Shaping an antibody against a DUF6908 protein

The target is a DUF6908 domain-containing protein from Halorientalis persicus, possibly just one domain of it. The site spans strands, helices and loops, mixing hydrophobic and charged side chains.

Target sequence: MQFPMGTIRQILAAHGIDSIDDLEVNDPVTVSPPAFEDLTIERIGDDLVAVGHYYIQRGDQMCDPEITFKETDDRWRPVEYIHHPLGKQRFDESGLMEVQQFISSWDSRLEKQGFVRAAEQDANSGEEQS

Starting antibody Fv: VH: EVQLVESGGGLIQPGGSLRLSCVVSGFSVNFHAMSWIRQAPGKGLEWVSVIDPIGDTDYADSVKGRFTISRDSSQNTLYLQMNSLRAEDTAVYYCARIRFFYIAWGQGTLVTVSS VL: DIQMTQSPSPLSASVGDRVTITCQASQDISNKLNWYQQKPGKAPKLLIHDADSLEAGVPSRFSGSGSGTDFTFTISSLQPEDIATYYCQQRKDSLLTFGGGTKVEIK

Modelled complex:
Amino acid sequence: MQFPMGTIRQILAAHGIDSIDDLEVNDPVTVSPPAFEDLTIERIGDDLVAVGHYYIQRGDQMCDPEITFKETDDRWRPVEYIHHPLGKQRFDESGLMEVQQFISSWDSRLEKQGFVRAAEQDANSGEEQS
Amino acid sequence: EVQLVESGGGLIQPGGSLRLSCVVSGFSVNFHAMSWIRQAPGKGLEWVSVIDPIGDTDYADSVKGRFTISRDSSQNTLYLQMNSLRAEDTAVYYCARIRFFYIAWGQGTLVTVSS
Amino acid sequence: DIQMTQSPSPLSASVGDRVTITCQASQDISNKLNWYQQKPGKAPKLLIHDADSLEAGVPSRFSGSGSGTDFTFTISSLQPEDIATYYCQQRKDSLLTFGGGTKVEIK
């Protein structure tokens, strides 16, 4: 599935981000719909994008969950899964096949939960949050 | 509002099978870790099984090979299939959602295994 | 598997007493330990997560400390409504094992 993250692409587009190059390393995009936990999209390396829901533990960001994608020519391949509440981690640089169904369900659920609308509302306000 | 509602408990003979259901609302069953936790009468809490967002499962040694955790995202329901039941499986079974460092609990359903 | 050993069990104390419950893990679990309160007929309630972080709405008389293998839960001044069984739970791995519980009673 070339672009199973269609909702993520729409979220990024609402923030004026059309490719990974428009996303600065360590400058995350966070979307906060009223009834649901925040979603964070962050470039963590030249070709690595992390997407996840996080919580803070003693100043450390914890993942519930996080999936890291390796981006090549606008294709996102999942390479790492982290789930801190259960202490789970999976890594496969060639692609994590076991997360594909979760990714598809997650992307669809994010759309239904209003993350695109929340991202569009952020863009209409035109203000960066500190 | 987060709600977890267990059902399917009852009286069963040793060696029998039973499936517990937990219908959840206020969240999607497949986006958080889900767990079954049981408490035998007058005893402490015993973790039984867990399933994480990508479908990985783990089981307590006491139930491995006999119990199977599963979920159905279209029905927003968590299941526990219990086979080859034994008297020591008698307990209140709680459905639980694990999110960050929180566990949200259902009200429990009683399973009694006796002749 | 990570085993959790909890003591004392049971415990009797007077209103106003300082109550201390300990929990020991069979291996290093960092700060990945929670404390729960369970009253009869009710599901457990989270009081403290990650060894020392008090849950919102939980009275300040409850506290926790420790890391590694040795953990302590304290009620600074026991109240009648604190009669319950208290459990520690490790969160280092997916088994999420509980301690055996400490039933706290008023003398």
């Amino acid at each position: 599935m070339q672009f199973p993250m269609g909702t993520i692409r729409q979220i990024l587009a609402a923030h004026g981000i059309d490719s990974i190059d428009d996303l600065e390393v360590n400058d995350p995009v966070t979307v906060s719909p009223p009834a649901f936990e925040d979603l964070t999209i962050e470039r963590i390396g030249d070709d690595l994008v992390a997407v996840g829901h996080y919580y803070i533990q003693r100043g450390d960001q914890m993942c519930d969950p996080e999936i890291t994608f390796k981006e090549t020519d606008d294709r996102w391949r999942p390479v790492e899964y982290i789930h801190h509440p259960l202490g789970k981690q999976r890594f496969d640089e060639s692609g994590l096949m076991e997360v594909q169904q979760f990714i598809s369900s997650w992307d669809s659920r994010l759309e239904k939960q209003g993350f695109v609308r929340a991202a569009e509302q952020d863009a209409n306000s035109g203000e960066e949050q500190s | 509002e987060v709600q977890l509602v267990e059902s399917g408990g009852g009286l069963i003979q040793p060696g029998g099978s039973l499936r517990l259901s937990c219908v959840v609302s206020g969240f999607s069953v497949n986006f958080h870790a889900m767990s079954w936790i049981r408490q035998a009468p007058g005893k402490g809490l015993e973790w039984v099984s867990v399933i994480d967002p990508i479908g990985d499962t783990d089981y307590a040694d006491s139930v491995k090979g006999r119990f199977t955790i599963s979920r159905d995202s279209s029905q927003n329901t968590l299941y526990l299939q219990m086979n080859s039941l034994r008297a020591e499986d008698t307990a209140v079974y709680y459905c639980a959602r694990i999110r960050f460092f929180y566990i949200a609990w259902g009200q429990g359903t009683l399973v009694t295994v006796s002749s | 598997d990570i085993q959790m050993t909890q003591s004392p069990s049971p415990l009797s104390a007077s209103v106003g007493d300082r109550v201390t419950i300990t929990c020991q893990a069979s291996q290093d679990i960092s700060n990945k330990l929670n404390w729960y309160q369970q009253k009869p007929g009710k599901a457990p309630k989270l009081l403290i997560h990650d060894a020392d972080s008090l849950e919102a709405g939980v009275p300040s008389r409850f506290s926790g400390s420790g890391s590694g293998t040795d953990f302590t839960f304290t009620i600074s001044s026991l109240q009648p409504e604190d009669i319950a069984t208290y459990y520690c739970q490790q969160r280092k791995d997916s088994l999420l094992t509980f301690g055996g519980g400490t039933k706290v009673e008023i003398k």

Every structure and binding outcome here is a computer prediction, with nothing measured experimentally. Numbering runs sequentially along each chain rather than following an antibody scheme. Binder positions carry VH or VL, and unprefixed residues belong to the target. Each step modifies the incumbent, the best design so far.

Step 1. VH D52S replaces an aspartate that hydrogen-bonds to Tyr81 and rests against Lys88, while VH F101L replaces a ring lying on Tyr55. If tested, this pair should come out far behind the incumbent. The model cannot place the variant reliably. Serine may be too short for Tyr81, or leucine a poor partner for Tyr55, but the effects cannot be separated.

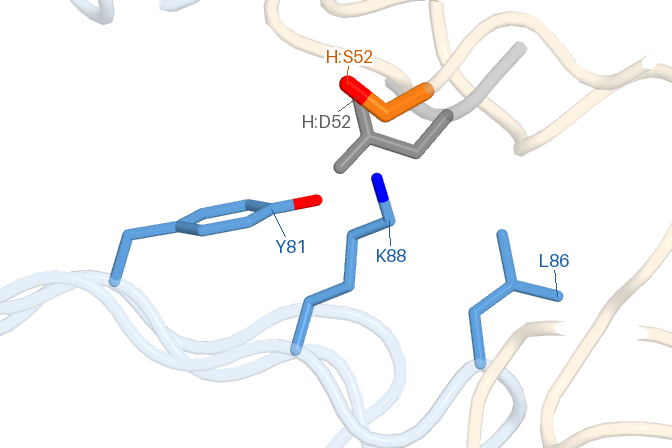
VH D52S overlaid on the earlier pose, with the old side chain gray, the new one orange, and target residues Tyr81, Leu86 and Lys88 blue. Only one of the repeated predictions is pictured each time, with dashes for its possible hydrogen bonds; the discussion ignores those that don't recur across predictions.

Step 2. VH R99K and VH F100H change CDR-H3, where the arginine only grazes Glu37 and Asp64, and the phenylalanine contacts Tyr54, Tyr55 and Asp64. Following these swaps, the complex shows greatly improved predicted binding, and both are kept. VH Lys99 forms a salt bridge with Glu37. VH His100 hydrogen-bonds to Glu37 too, giving up Tyr54 but retaining Tyr55 and a backbone hydrogen bond with Asp64. VL Arg91 also gains a hydrogen bond to the Pro85 backbone. Engaging Glu37 plausibly explains the gain, though neither swap can claim it alone.

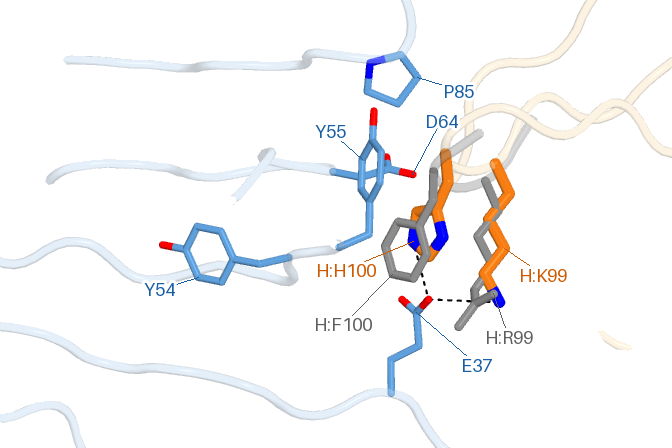
VH R99K and VH F100H beside Glu37, Tyr55 and Asp64.

Step 3. VH P53T removes a CDR-H2 proline nestled against His83 and Phe102. With this swap, the binder is predicted to grip the target much worse, and no dependable pose emerges. Proline offers a nonpolar ring and restrains the backbone, so threonine may sacrifice both fit and loop shape.

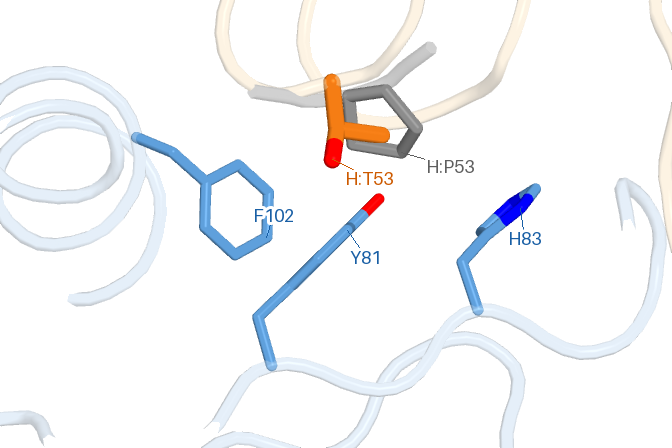
VH P53T overlaid on the earlier pose near His83 and Phe102.

Step 4. VH I54E alters an isoleucine packed against Tyr81, Val99 and Phe102, and VL L96V shortens a leucine touching Leu86. Computationally, this variant binds very unfavorably compared with the incumbent, and its placement is uncertain. Burying a carboxylate among hydrophobic side chains is probably costly, although the valine may contribute.

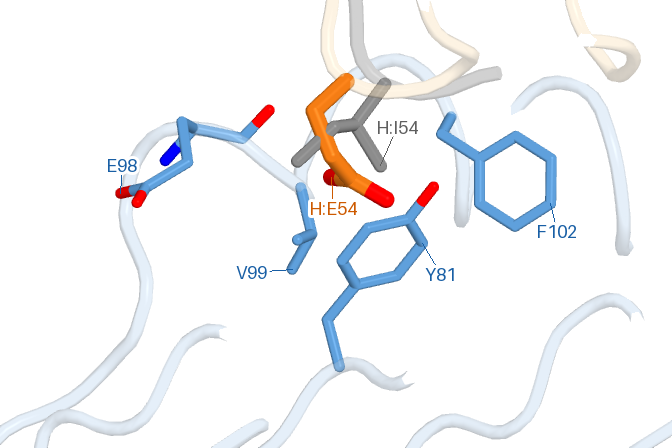
VH I54E overlaid on the earlier pose near Tyr81, Val99 and Phe102.

Step 5. VH S28A removes a CDR-H1 hydroxyl that hydrogen-bonds to Arg109. In the model, the binder appears to hold the target about as tightly, so the incumbent stays. Alanine simply rests against Arg109, suggesting that the hydrogen bond adds little.

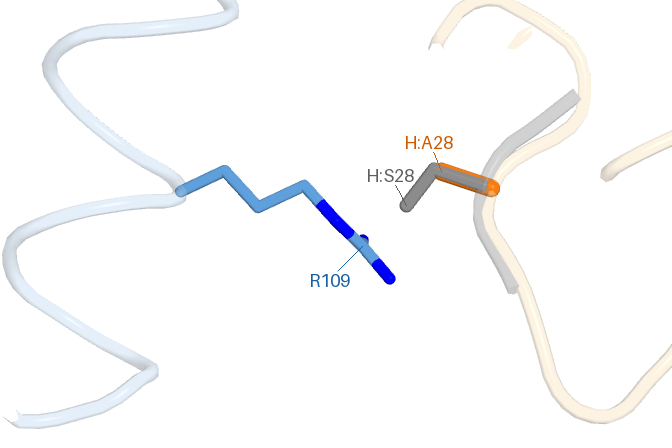
VH S28A next to Arg109.

Step 6. VH A33V and VL L96Q change residues that both touch Leu86. If tested, the combination should fall far behind the incumbent. There is no trustworthy pose to inspect. Valine could crowd Leu86, or glutamine could put a polar group against it, and either might disrupt a snug hydrophobic fit.

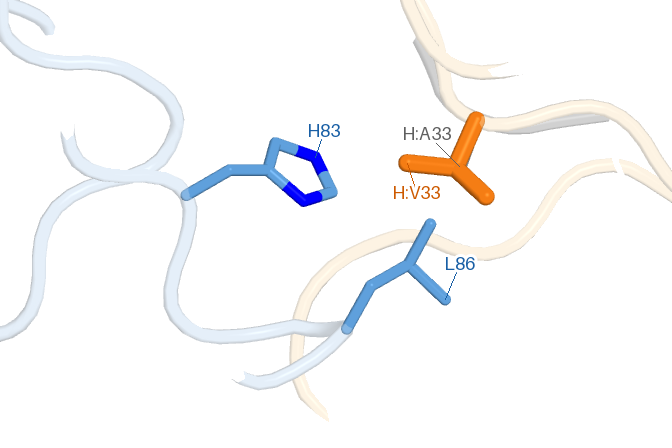
VH A33V overlaid on the earlier pose near His83 and Leu86.

Step 7. VL D50Y replaces a CDR-L2 aspartate that packs against Gln57 and hydrogen-bonds to it, with a backbone hydrogen bond to Arg58 as well. Following the swap, predicted binding is essentially unchanged, and the incumbent stands. Tyrosine keeps only the packing on Gln57. Either those bonds are worth little or the larger surface compensates.

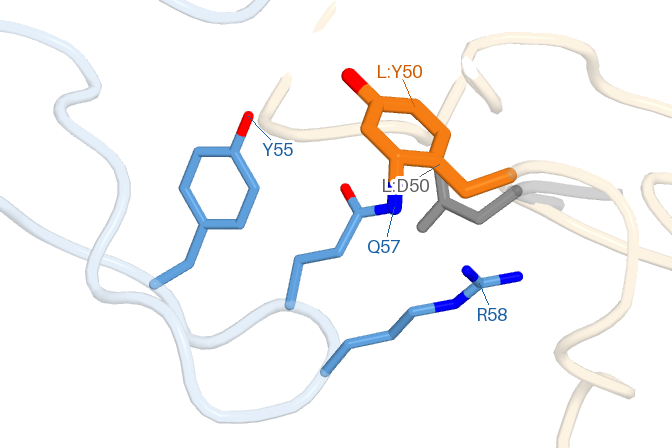
VL D50Y beside Gln57 and Arg58.

Step 8. VL N31Y enlarges a CDR-L1 asparagine that leans on Arg58. With tyrosine, the binder is predicted to grip far better, and this design becomes the incumbent. The ring covers both Gln57 and Arg58, while VL Asp50 gains packing against Arg58. A broad aromatic face likely suits these long side chains and their flat polar ends.

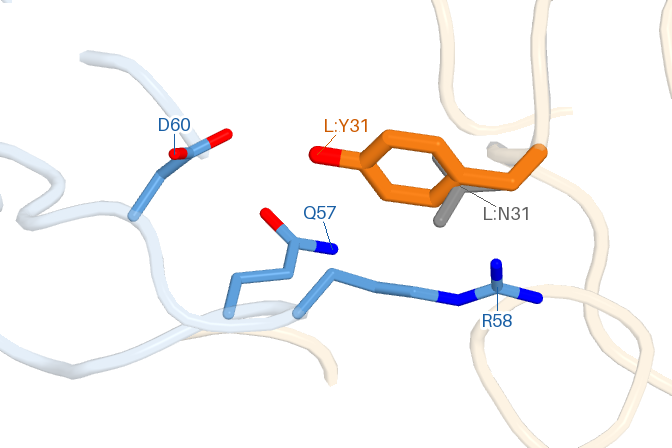
VL N31Y with Gln57, Arg58 and Asp60.

Step 9. VH D56E lengthens an aspartate salt-bridged to Lys88 and Arg90, and VL L96W enlarges a leucine now only brushing Leu86. Computationally, the variant binds unfavorably compared with the incumbent. Glutamate keeps the bridges and tryptophan packs on Leu86, but their surroundings shift. Lys88 trades its bridge with VH Asp58 for one with VH Asp52. Gln57 trades its hydrogen bond with VL Asp50 for one with VL Arg91, and VL Asp50 stops packing on Arg58. This rearrangement may be the cost, with neither swap individually to blame on this evidence.

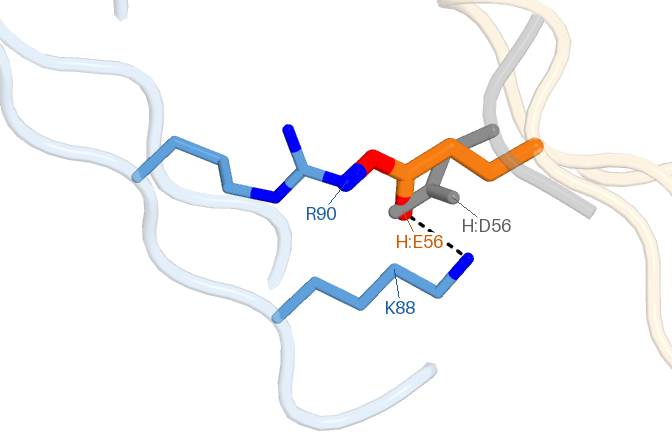
VH D56E facing Lys88 and Arg90.

Step 10. VH N30Q extends an asparagine that scarcely reaches Phe102 and Ser105. The modelled binder appears to hold on about as tightly, leaving the incumbent in place. Glutamine gains a hydrogen bond to Ser105, which perhaps only repays the cost of displacing water and ordering a longer side chain.

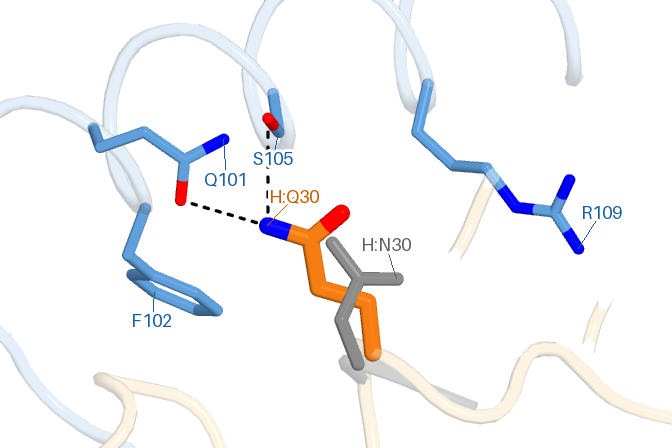
VH N30Q near Phe102 and Ser105.

Step 11. VH S28D changes a serine now in only faint contact with Arg109, and VH F31L replaces a ring lying against Phe102, Trp106 and Arg109. If tested, the pair should come out ahead of the incumbent, so both carry forward. Aspartate forms a salt bridge with Arg109, while leucine keeps the ring's partners and adds Ser105. Charge pairing, a closer fit to the helix, or both could be responsible.

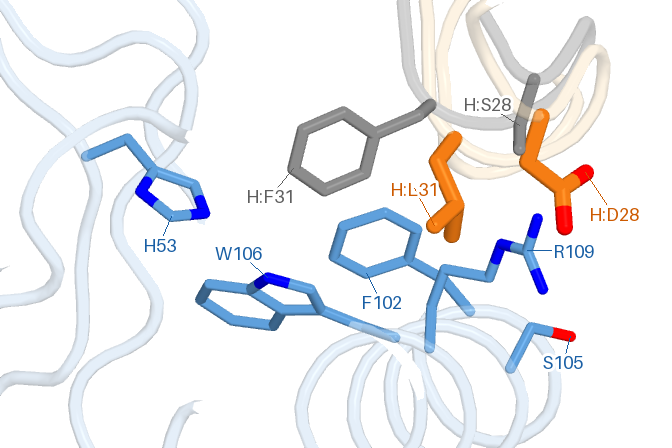
VH S28D and VH F31L with Phe102, Ser105, Trp106 and Arg109.

Step 12. VH H100V removes the histidine that engages Glu37, Tyr55 and Asp64. Following this swap, the complex shows severely impaired predicted binding. Valine packs on Tyr55 and Pro85 but loses Glu37 and Asp64, including the backbone hydrogen bond. Phenylalanine and histidine both support that bond, so a flat ring may help seat the loop, with histidine adding a polar link to Glu37.

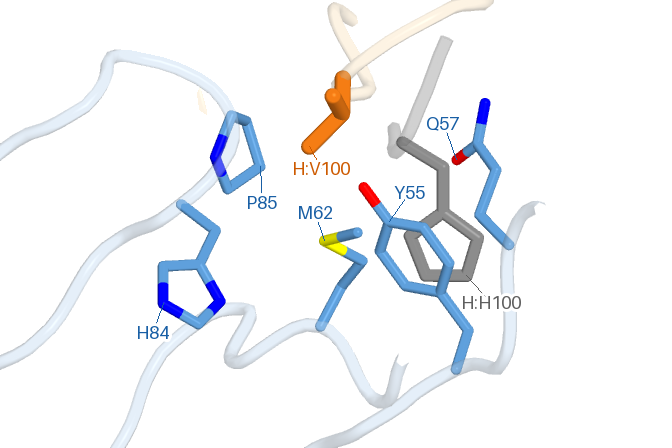
VH H100V near Tyr55 and Pro85, with the old binder overlaid on the new pose.

Step 13. VH D56Q neutralizes the aspartate paired with Lys88 and Arg90, and VL D50S shrinks the one contacting Gln57 and Arg58. With both, the binder is expected to grip about the same, and neither is adopted. Glutamine loses the salt bridges but still touches Lys88. Serine preserves its predecessor's hydrogen bonds and packs on Arg58, while VL Tyr31 gains a hydrogen bond to Asp60. The bridges may be dispensable, or these gains may offset their loss.

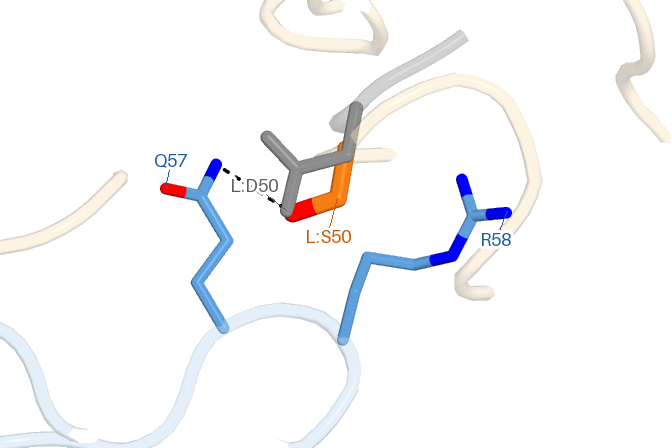
VL D50S beside Gln57 and Arg58.

Step 14. VL Y31W enlarges the ring lying across Gln57 and Arg58. Computationally, this variant binds comparably to the incumbent, which is retained. Tryptophan covers the same residues, suggesting that an aromatic face matters more than its exact size.

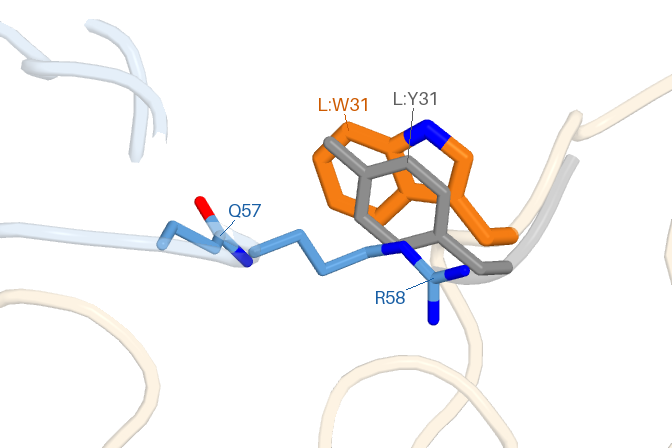
VL Y31W against Gln57 and Arg58.

Step 15. VL Y31W and VL D50S together alter residues that both contact Gln57 and Arg58. In the prediction, the binder appears to bind about as tightly, and the incumbent holds. Tryptophan now packs only on Arg58, serine keeps the hydrogen bonds and leans on Arg58 instead of Gln57, and VH Asp56 stops packing on Lys88. This patch seems to accept several arrangements.

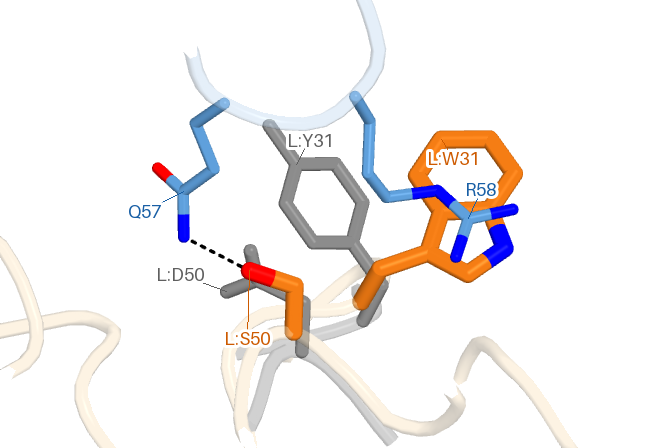
VL Y31W and VL D50S around Gln57 and Arg58.

The best design overall comes from step 11 and carries VH S28D, F31L, R99K and F100H, plus VL N31Y. It has a confidently modelled interface and is predicted to bind far better than the starting antibody.

Final sequence: VH: EVQLVESGGGLIQPGGSLRLSCVVSGFDVNLHAMSWIRQAPGKGLEWVSVIDPIGDTDYADSVKGRFTISRDSSQNTLYLQMNSLRAEDTAVYYCARIKHFYIAWGQGTLVTVSS VL: DIQMTQSPSPLSASVGDRVTITCQASQDISYKLNWYQQKPGKAPKLLIHDADSLEAGVPSRFSGSGSGTDFTFTISSLQPEDIATYYCQQRKDSLLTFGGGTKVEIK

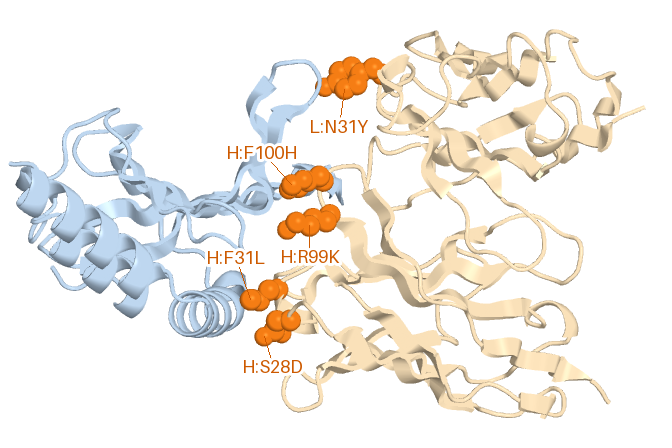
The final complex, with the target pale blue, the binder pale orange and side chains that differ from the start as orange spheres.

The predictions favor a close hydrophobic fit with well-placed polar partners around it. VH Pro53 and VH Ile54 cover the patch around Phe102, while VH Ala33, VH Val50 and VL Ser94 surround Leu86. VH Asp52 supplies a hydrogen bond to Tyr81, and VH Phe101 meets Tyr55. Glu37 is best served by VH Lys99 with VH His100, and the helix bearing Arg109 by VH Asp28 with VH Leu31. Gln57 and Arg58 favor an aromatic ring at VL 31.

The clearest things to avoid are threonine at VH 53 and valine at VH 100. Charge at VH 54, bulk at VH 33, smaller residues at VH 52 and VH 101, and replacements for VL Leu96 also look risky, though they fare poorly only in paired swaps that leave the cause open. VL 50 and VH 30 are more forgiving, and an extra hydrogen bond does not by itself promise better predicted binding.